Side-chain replacements in a nanobody against a Bacilli zinc ribbon protein

The surface covered by the nanobody consisted mostly of loops, which mixed hydrophobic, polar and charged side chains, together with a helical stretch rich in small residues. It belonged to the target, a putative zinc ribbon domain-containing protein from Bacilli. All structures and binding effects described here were computed rather than measured, and may be mistaken.

Target sequence: MEKFCQSCGMPLSPANQGREQDGTKSTQYCQLCYIDGQWTEPTITFEQMLAKGIAGLRADQTTGQLKKWFLIKSYPMMLKKMRRWQ

Starting nanobody (VHH, 125 residues): EVQLVESGGGLVQAGGSLRLFCAASGFTFSSYYMAWLRQAPGKRREWVAYIRTDGLAFYADSVRDRFTISRDNAKNTVSLQMNSLKPEDTAIYFCAATKTDPGFWGLGNGGYDHWGQGTQVTVSS

Co-folded model of the target and the binder:
Amino acid sequence: MEKFCQSCGMPLSPANQGREQDGTKSTQYCQLCYIDGQWTEPTITFEQMLAKGIAGLRADQTTGQLKKWFLIKSYPMMLKKMRRWQ
Amino acid sequence: EVQLVESGGGLVQAGGSLRLFCAASGFTFSSYYMAWLRQAPGKRREWVAYIRTDGLAFYADSVRDRFTISRDNAKNTVSLQMNSLKPEDTAIYFCAATKTDPGFWGLGNGGYDHWGQGTQVTVSS
Repeated sequence: MEKFCQSCGMPLSPANQGREQDGTKSTQYCQLCYIDGQWTEPTITFEQMLAKGIAGLRADQTTGQLKKWFLIKSYPMMLKKMRRWQ
Repeated sequence: EVQLVESGGGLVQAGGSLRLFCAASGFTFSSYYMAWLRQAPGKRREWVAYIRTDGLAFYADSVRDRFTISRDNAKNTVSLQMNSLKPEDTAIYFCAATKTDPGFWGLGNGGYDHWGQGTQVTVSS
């Protein structure tokens, strides 16, 4: 299993894995990006995914503000390396 | 004034079913993402189900295939059908709404603009 969703860059865990059409868990993608063997947003661009991820990080109330700032600053470079965007 | 009012909670035996409702007012319901979260005694609030404005639904792994989230944009309601209930489903269930797609970063971590008061669900063995 990848450490990060290869679409949105969020940490991947058994609790948030996406699923293939046959119901088996994805080793690469989270459920918000990948469900039933398909992209949930097949036409989303890299820039749109980046903007959505930054907005979600800003809205997250469980992450301390210093860590949040660091994640937001580093997110563009991390997202660029995900398999979906290469 | 924005309001989310949950209803339909109660006591049910394990294996039983319950349907929760959330009535929304004070905002343009059809443009909001809706979710159910729950908090068991002594535990952190956790995401249960999420439904986009277009009706695509997502579920926590622990409730997958047992719970169904739906929305009715004409009636400004979101519902949670809960089947095959287990004692571990015992919690206060909250309806939540946000105008911005929270993505996973915000989904279970407080990325919602509005919250209901919660409704208690108790599943006995």

Residues were numbered sequentially along each chain, not by an antibody scheme. In the starting model, the binder's CDR2 lay across target Q31, L32, I35 and T40, its CDR3 reached target M10 and the helix from K52 to L57, and its framework residue D61 formed salt bridges with target R19 and K25. Each variant was made from the best design up to that point, called the current lead.

1. Against the current lead, the Y59P/G103Y variant lost on predicted affinity and was dropped. Binder Y59 in CDR2 had made a backbone hydrogen bond to target Q31, which proline only grazed. In CDR3, Y103 brushed target M10, where glycine had brushed L32. Binder R52 also lost its hydrogen bond to the target T40 backbone, and binder F104 left target M10. Proline lacks an amide hydrogen and restricts the backbone, which may have unsettled CDR2, but the two replacements were not separated.

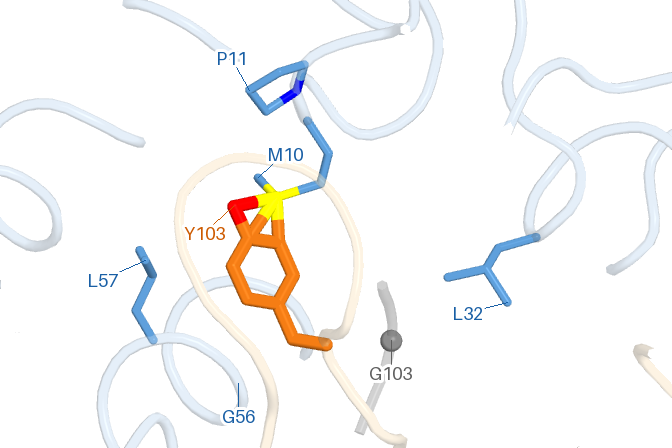
G103Y is shown near target M10, P11, L32, G56 and L57, with the old side chain in gray, the new one in orange and target residues in blue. In every panel, a dashed line is a polar contact in that particular model; the text counts only contacts that most of the models share.

2. Bearing F58I/T100W, the binder was predicted to bind less strongly, and the lead was unchanged. Binder F58 in CDR2 had rested against target Q31, L32, I35 and T40, whereas T100 in CDR3 had no stable partner. The variant could not be placed reliably on the target. Removal of the well-seated ring was a plausible cause, although the bulky tryptophan could also have contributed.

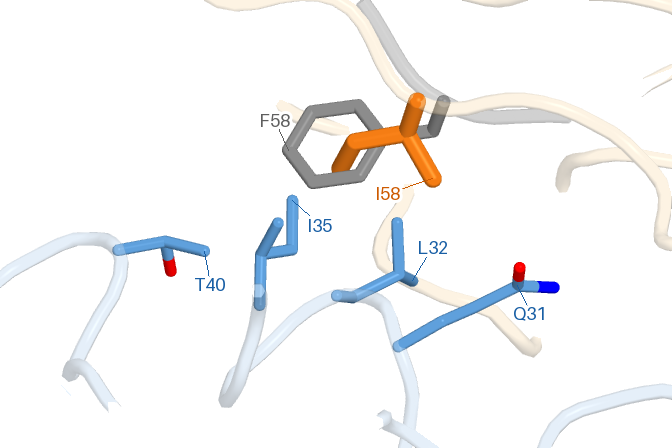
F58I is shown with target Q31, L32, I35 and T40.

3. The effect of P102V/W105F was to raise predicted affinity, and both CDR3 replacements were carried forward. Binder P102 had scarcely reached target G56, whereas valine settled against target A55. Binder W105 had covered target M10, P11, G53, G56 and L57; phenylalanine gave up P11, kept the others and added Y75. Compact hydrophobic groups may have suited a helix face left accessible by glycine and alanine, but neither replacement could be credited alone.

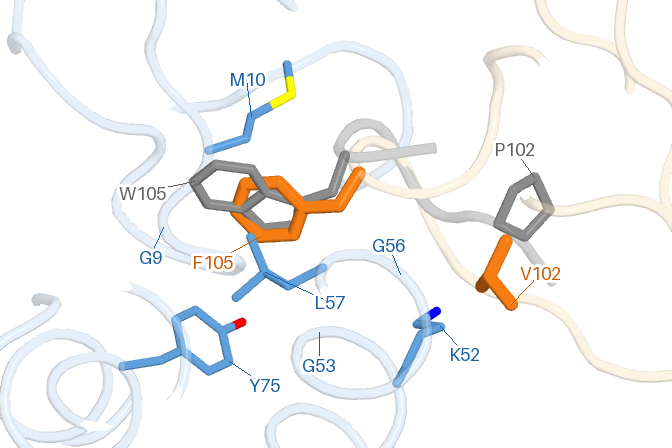
P102V and W105F are shown with target M10, K52, G53, G56, L57 and Y75.

4. Compared with the new lead, F104H/G110F lost on computed affinity and was set aside. In CDR3, binder F104 had lain against target M10, while histidine instead met target C8 and M49 and hydrogen-bonded to E41. Binder G110 had skimmed target A59 and Q61, and phenylalanine there leaned on target D60. Placing a nonpolar ring beside a carboxylate or losing glycine's flexibility may have been costly, but the contacts alone did not explain the decline.

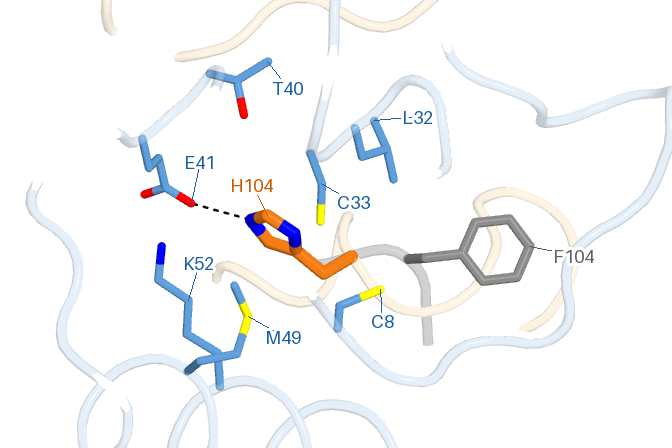
F104H is shown with target C8, L32, E41, M49 and K52.

5. With F58N, the binder was predicted to bind far less strongly, so phenylalanine was retained. Its ring had spanned the target loop patch of Q31, L32, I35 and T40, and no dependable binding arrangement emerged with asparagine. This single replacement tied the loss to position 58, where a small polar amide probably could not cover the target's leucine and isoleucine.

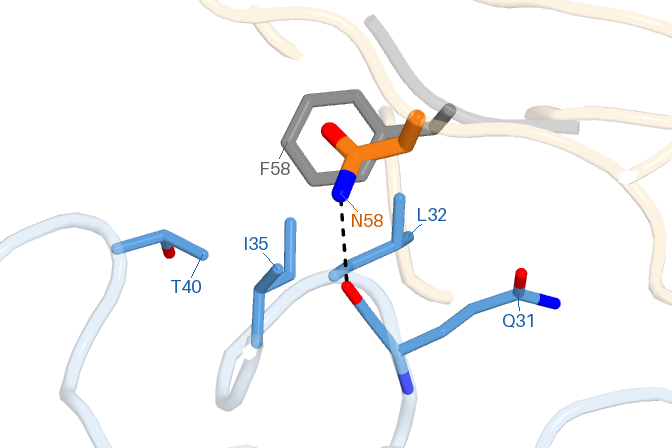
F58N is shown with target Q31, L32, I35 and T40.

6. The replacement L56Q raised predicted affinity and became part of the lead. Binder L56 in CDR2 had simply rested on target T40; glutamine kept that contact and added a hydrogen bond to the T40 backbone. Binder R52 exchanged its own bond to that backbone for bonds to the target T40 side chain and L32 backbone, and framework W47 came against target Q31. Contacts of binder D61 with target A15 and binder F105 with target M10 were lost. The gain plausibly came from a fuller hydrogen-bond network along the target loop.

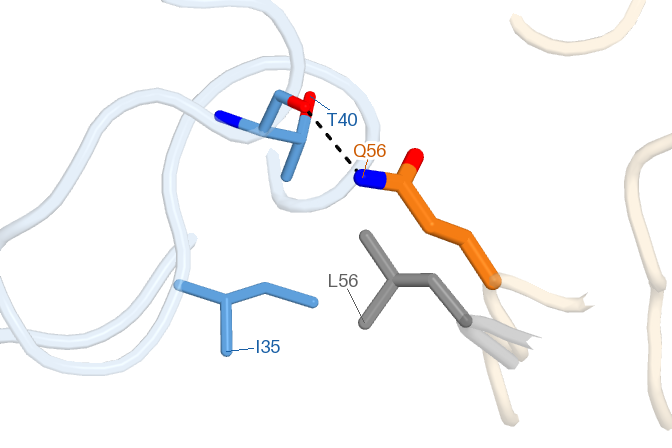
L56Q is shown with target I35 and T40.

7. Against the current lead, R52L lost heavily on predicted affinity and was discarded. Besides hydrogen-bonding to target L32 and T40, binder R52 in CDR2 had formed a salt bridge with target E41, despite lying near the like-charged target K52. Leucine's side chain could supply none of these polar interactions, which probably explained why the variant's position on the target was uncertain.

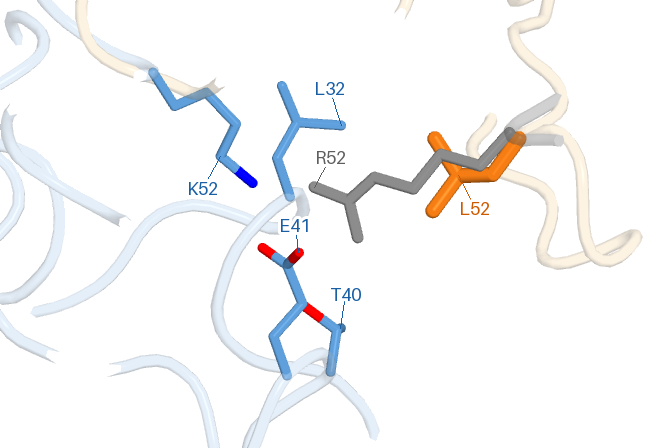
R52L is shown with target L32, T40, E41 and K52, with the variant superimposed on the earlier design's pose.

8. Carrying F58Y/T100Q, the binder was expected to bind much more weakly, and neither replacement was kept. Binder Y58 covered the same target patch as phenylalanine and added a hydrogen bond to the target L32 backbone, while Q100 largely gave up threonine's contact with target A55. Binder F104 gained contacts with target N16 and L32, and binder F105 with target M10. However, binder R52 lost its bonds to target L32 and T40, and binder W47 left target Q31. The new hydroxyl may have disturbed the arginine, though this pair could not establish that.

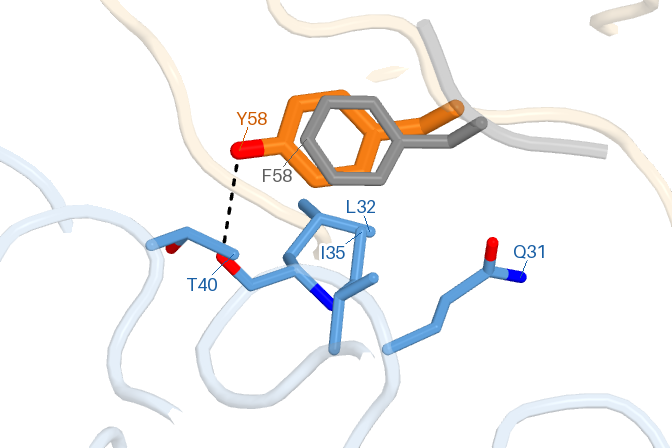
F58Y is shown with target Q31, L32, I35 and T40.

9. On its own, F58Y sharply lowered predicted affinity and was not adopted. Tyrosine again lay against target Q31, L32, I35 and T40, this time without the extra hydrogen bond. The same binder R52 and W47 interactions disappeared, and new contacts with target A15, L32 and M10 did not compensate. An added hydroxyl was thus sufficient for a large modelled loss, apparently by upsetting the neighbouring network.

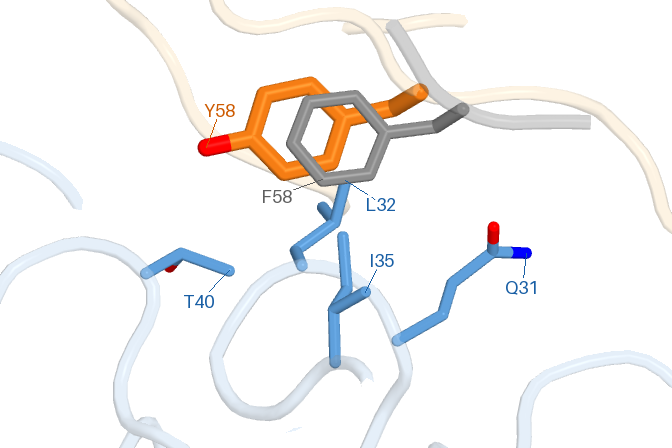
The single replacement F58Y is shown with target Q31, L32, I35 and T40.

10. The F105W variant roughly tied with the current lead on predicted affinity, and F105 stayed. In this lead, binder F105 touched target G56 and L57, whereas the restored tryptophan touched target M10, P11, L57 and Y75. Either aromatic residue appeared adequate. This hinted that P102V had mattered in variant 3, although L56Q had since changed the background.

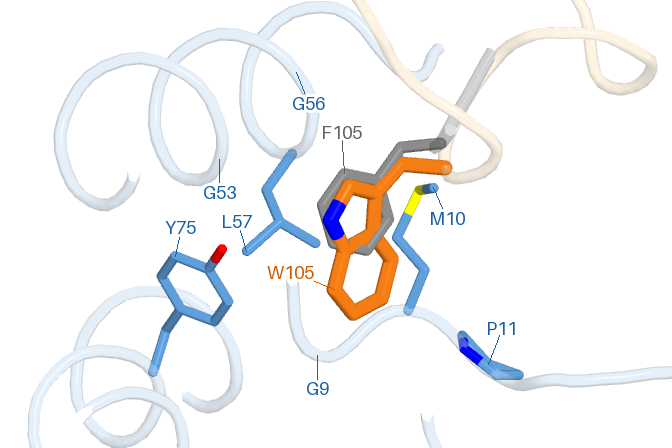
F105W is shown with target M10, P11, G53, G56, L57 and Y75.

11. Bearing F58D/G111L, the binder was computed to bind far less strongly, and the lead stood. Binder G111 in CDR3 had only brushed target A59, while binder F58 had covered the patch around target L32 and I35. No trustworthy placement was obtained for the variant. A carboxylate on that largely nonpolar patch was the likelier cause, given the other results at position 58, but a cost from leucine was not excluded.

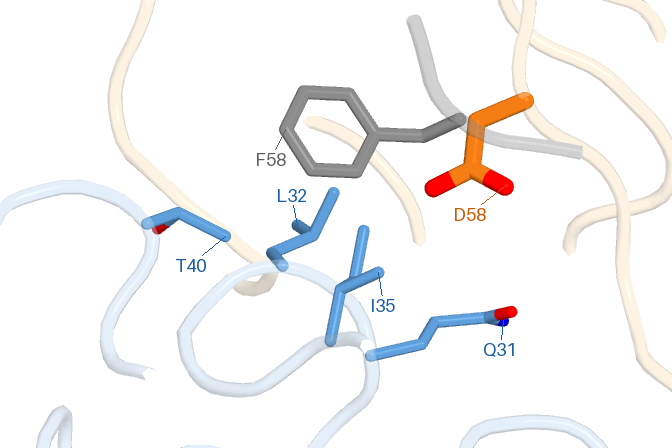
F58D is shown with target Q31, L32, I35 and T40.

12. The effect of R52S was a large fall in predicted affinity, so arginine was retained. Serine made no lasting contact, whereas arginine had engaged target L32, T40 and E41. Binder F105 gained contacts with target M10 and Y75, and binder N109 formed a backbone-to-backbone hydrogen bond with target Q61, without offsetting the loss. Together with R52L, this suggested that the position needed reach and charge that neither a hydrophobic nor a small polar residue supplied.

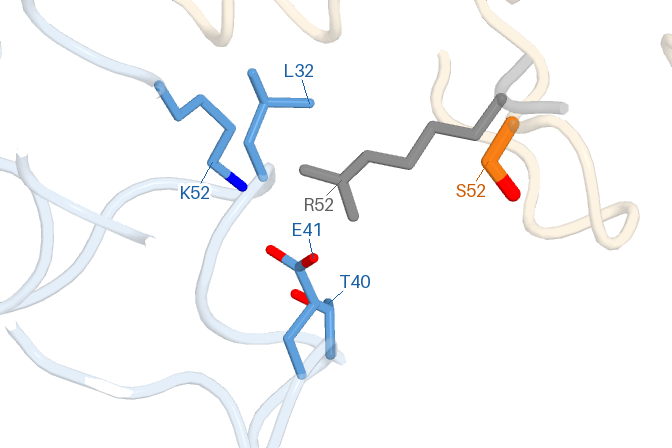
R52S is shown with target L32, T40, E41 and K52.

13. Relative to the current lead, R52K/D101R lost by a wide margin on modelled affinity and was dropped. Binder D101 in CDR3 had formed a salt bridge with target K52 while lying near target E41, mirroring the bridge from binder R52 to E41. The variant had no well-defined binding geometry. Lysine may have failed to reproduce arginine's branched hydrogen bonding, and R101 may have repelled target K52, but their separate effects remained unknown.

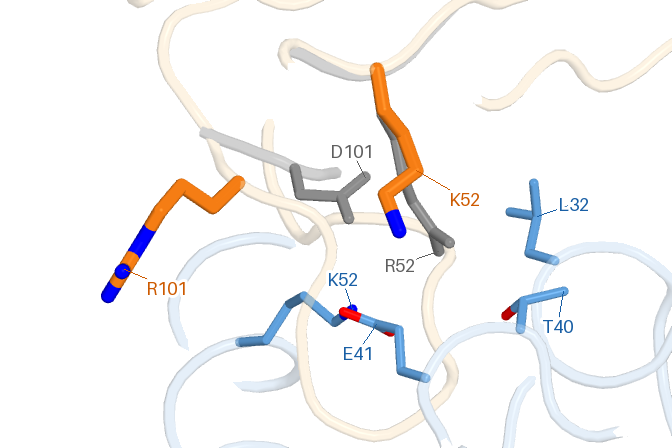
R52K and D101R are shown with target L32, T40, E41 and K52, with the variant superimposed on the earlier design's pose.

14. With L107F, the binder was predicted to bind about as strongly as before, and leucine was kept. Both side chains at this CDR3 position rested against target L32. The larger ring found no additional partner, suggesting that leucine already supplied the useful hydrophobic contact.

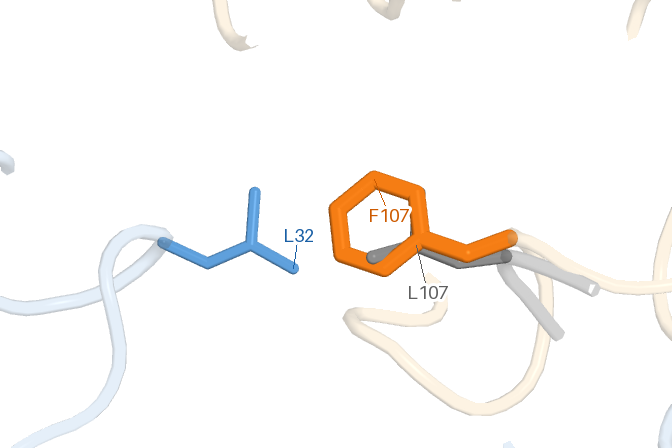
L107F is shown with target L32.

15. The pair F104S/G111N left predicted affinity essentially unchanged and was not carried forward. Binder F104 had contacted target C8 and M10, whereas serine had no consistent partner. Binder N111 made only glancing contact with target D60 and Q61, as glycine had with A59. The ring at position 104 therefore seemed dispensable, unless the asparagine masked its loss.

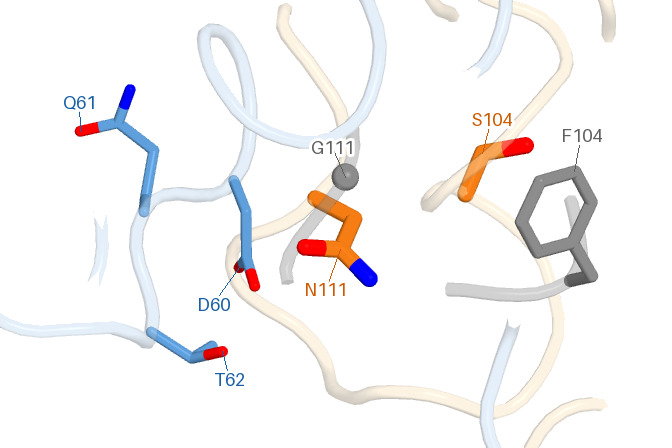
F104S and G111N are shown with target D60, Q61 and T62, with the previous binder superimposed on the new pose.

16. Against the current lead, Q56I lost substantially on predicted affinity, and glutamine remained. Binder Q56 had touched target T40 and hydrogen-bonded to its backbone, while isoleucine held no persistent contact. Binder R52 returned to the target T40 backbone, giving up its bonds to the T40 side chain and L32 backbone, and binder W47 left target Q31. Regained contacts of binder D61 with target A15 and binder V102 with target A55 did not compensate. This near reversal of variant 6 supported the inference that glutamine helped organise the CDR2 network.

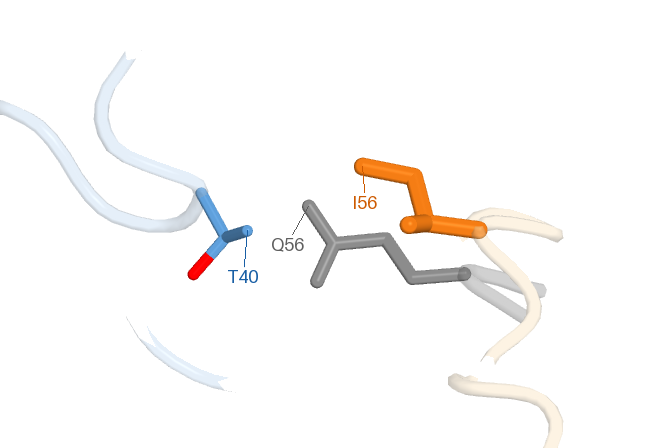
Q56I is shown with target T40.

The best design overall was variant 6, which carried L56Q/P102V/W105F. Its predicted binding was far better than that of the starting nanobody, and its interface was modelled with moderate confidence.

Final nanobody: EVQLVESGGGLVQAGGSLRLFCAASGFTFSSYYMAWLRQAPGKRREWVAYIRTDGQAFYADSVRDRFTISRDNAKNTVSLQMNSLKPEDTAIYFCAATKTDVGFFGLGNGGYDHWGQGTQVTVSS

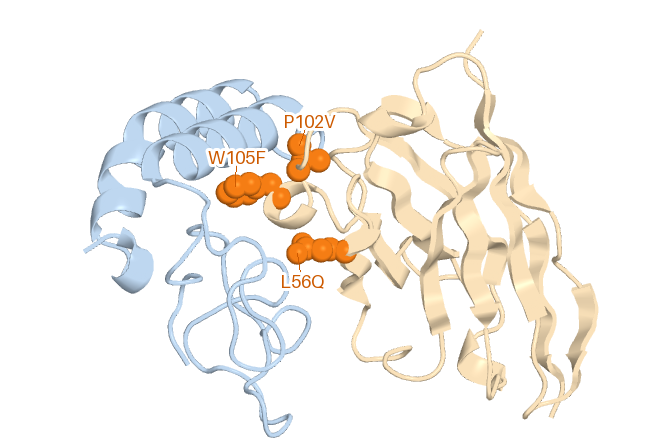
The whole final complex is shown with the target in pale blue, the binder in pale orange and the side chains that differ from the start as orange spheres.

Taken together, the predictions favored a binder anchored through CDR2 on the target loop from Q31 to E41. They favored phenylalanine at binder position 58 to cover target L32 and I35, arginine at 52 to bond with target L32, T40 and E41, and glutamine at 56 to meet the target T40 backbone. CDR3 appeared more tolerant: valine at 102 arrived with a predicted gain, phenylalanine or tryptophan served at 105 against target L57, and leucine or phenylalanine served at 107 against target L32. The clearest choices to avoid were polar groups at 58, even tyrosine's hydroxyl, shorter uncharged residues at 52, and aliphatic residues at 56. Y59P/G103Y, F104H/G110F and R52K/D101R were also disfavored, but only as pairs, so the predictions did not single out either member of each.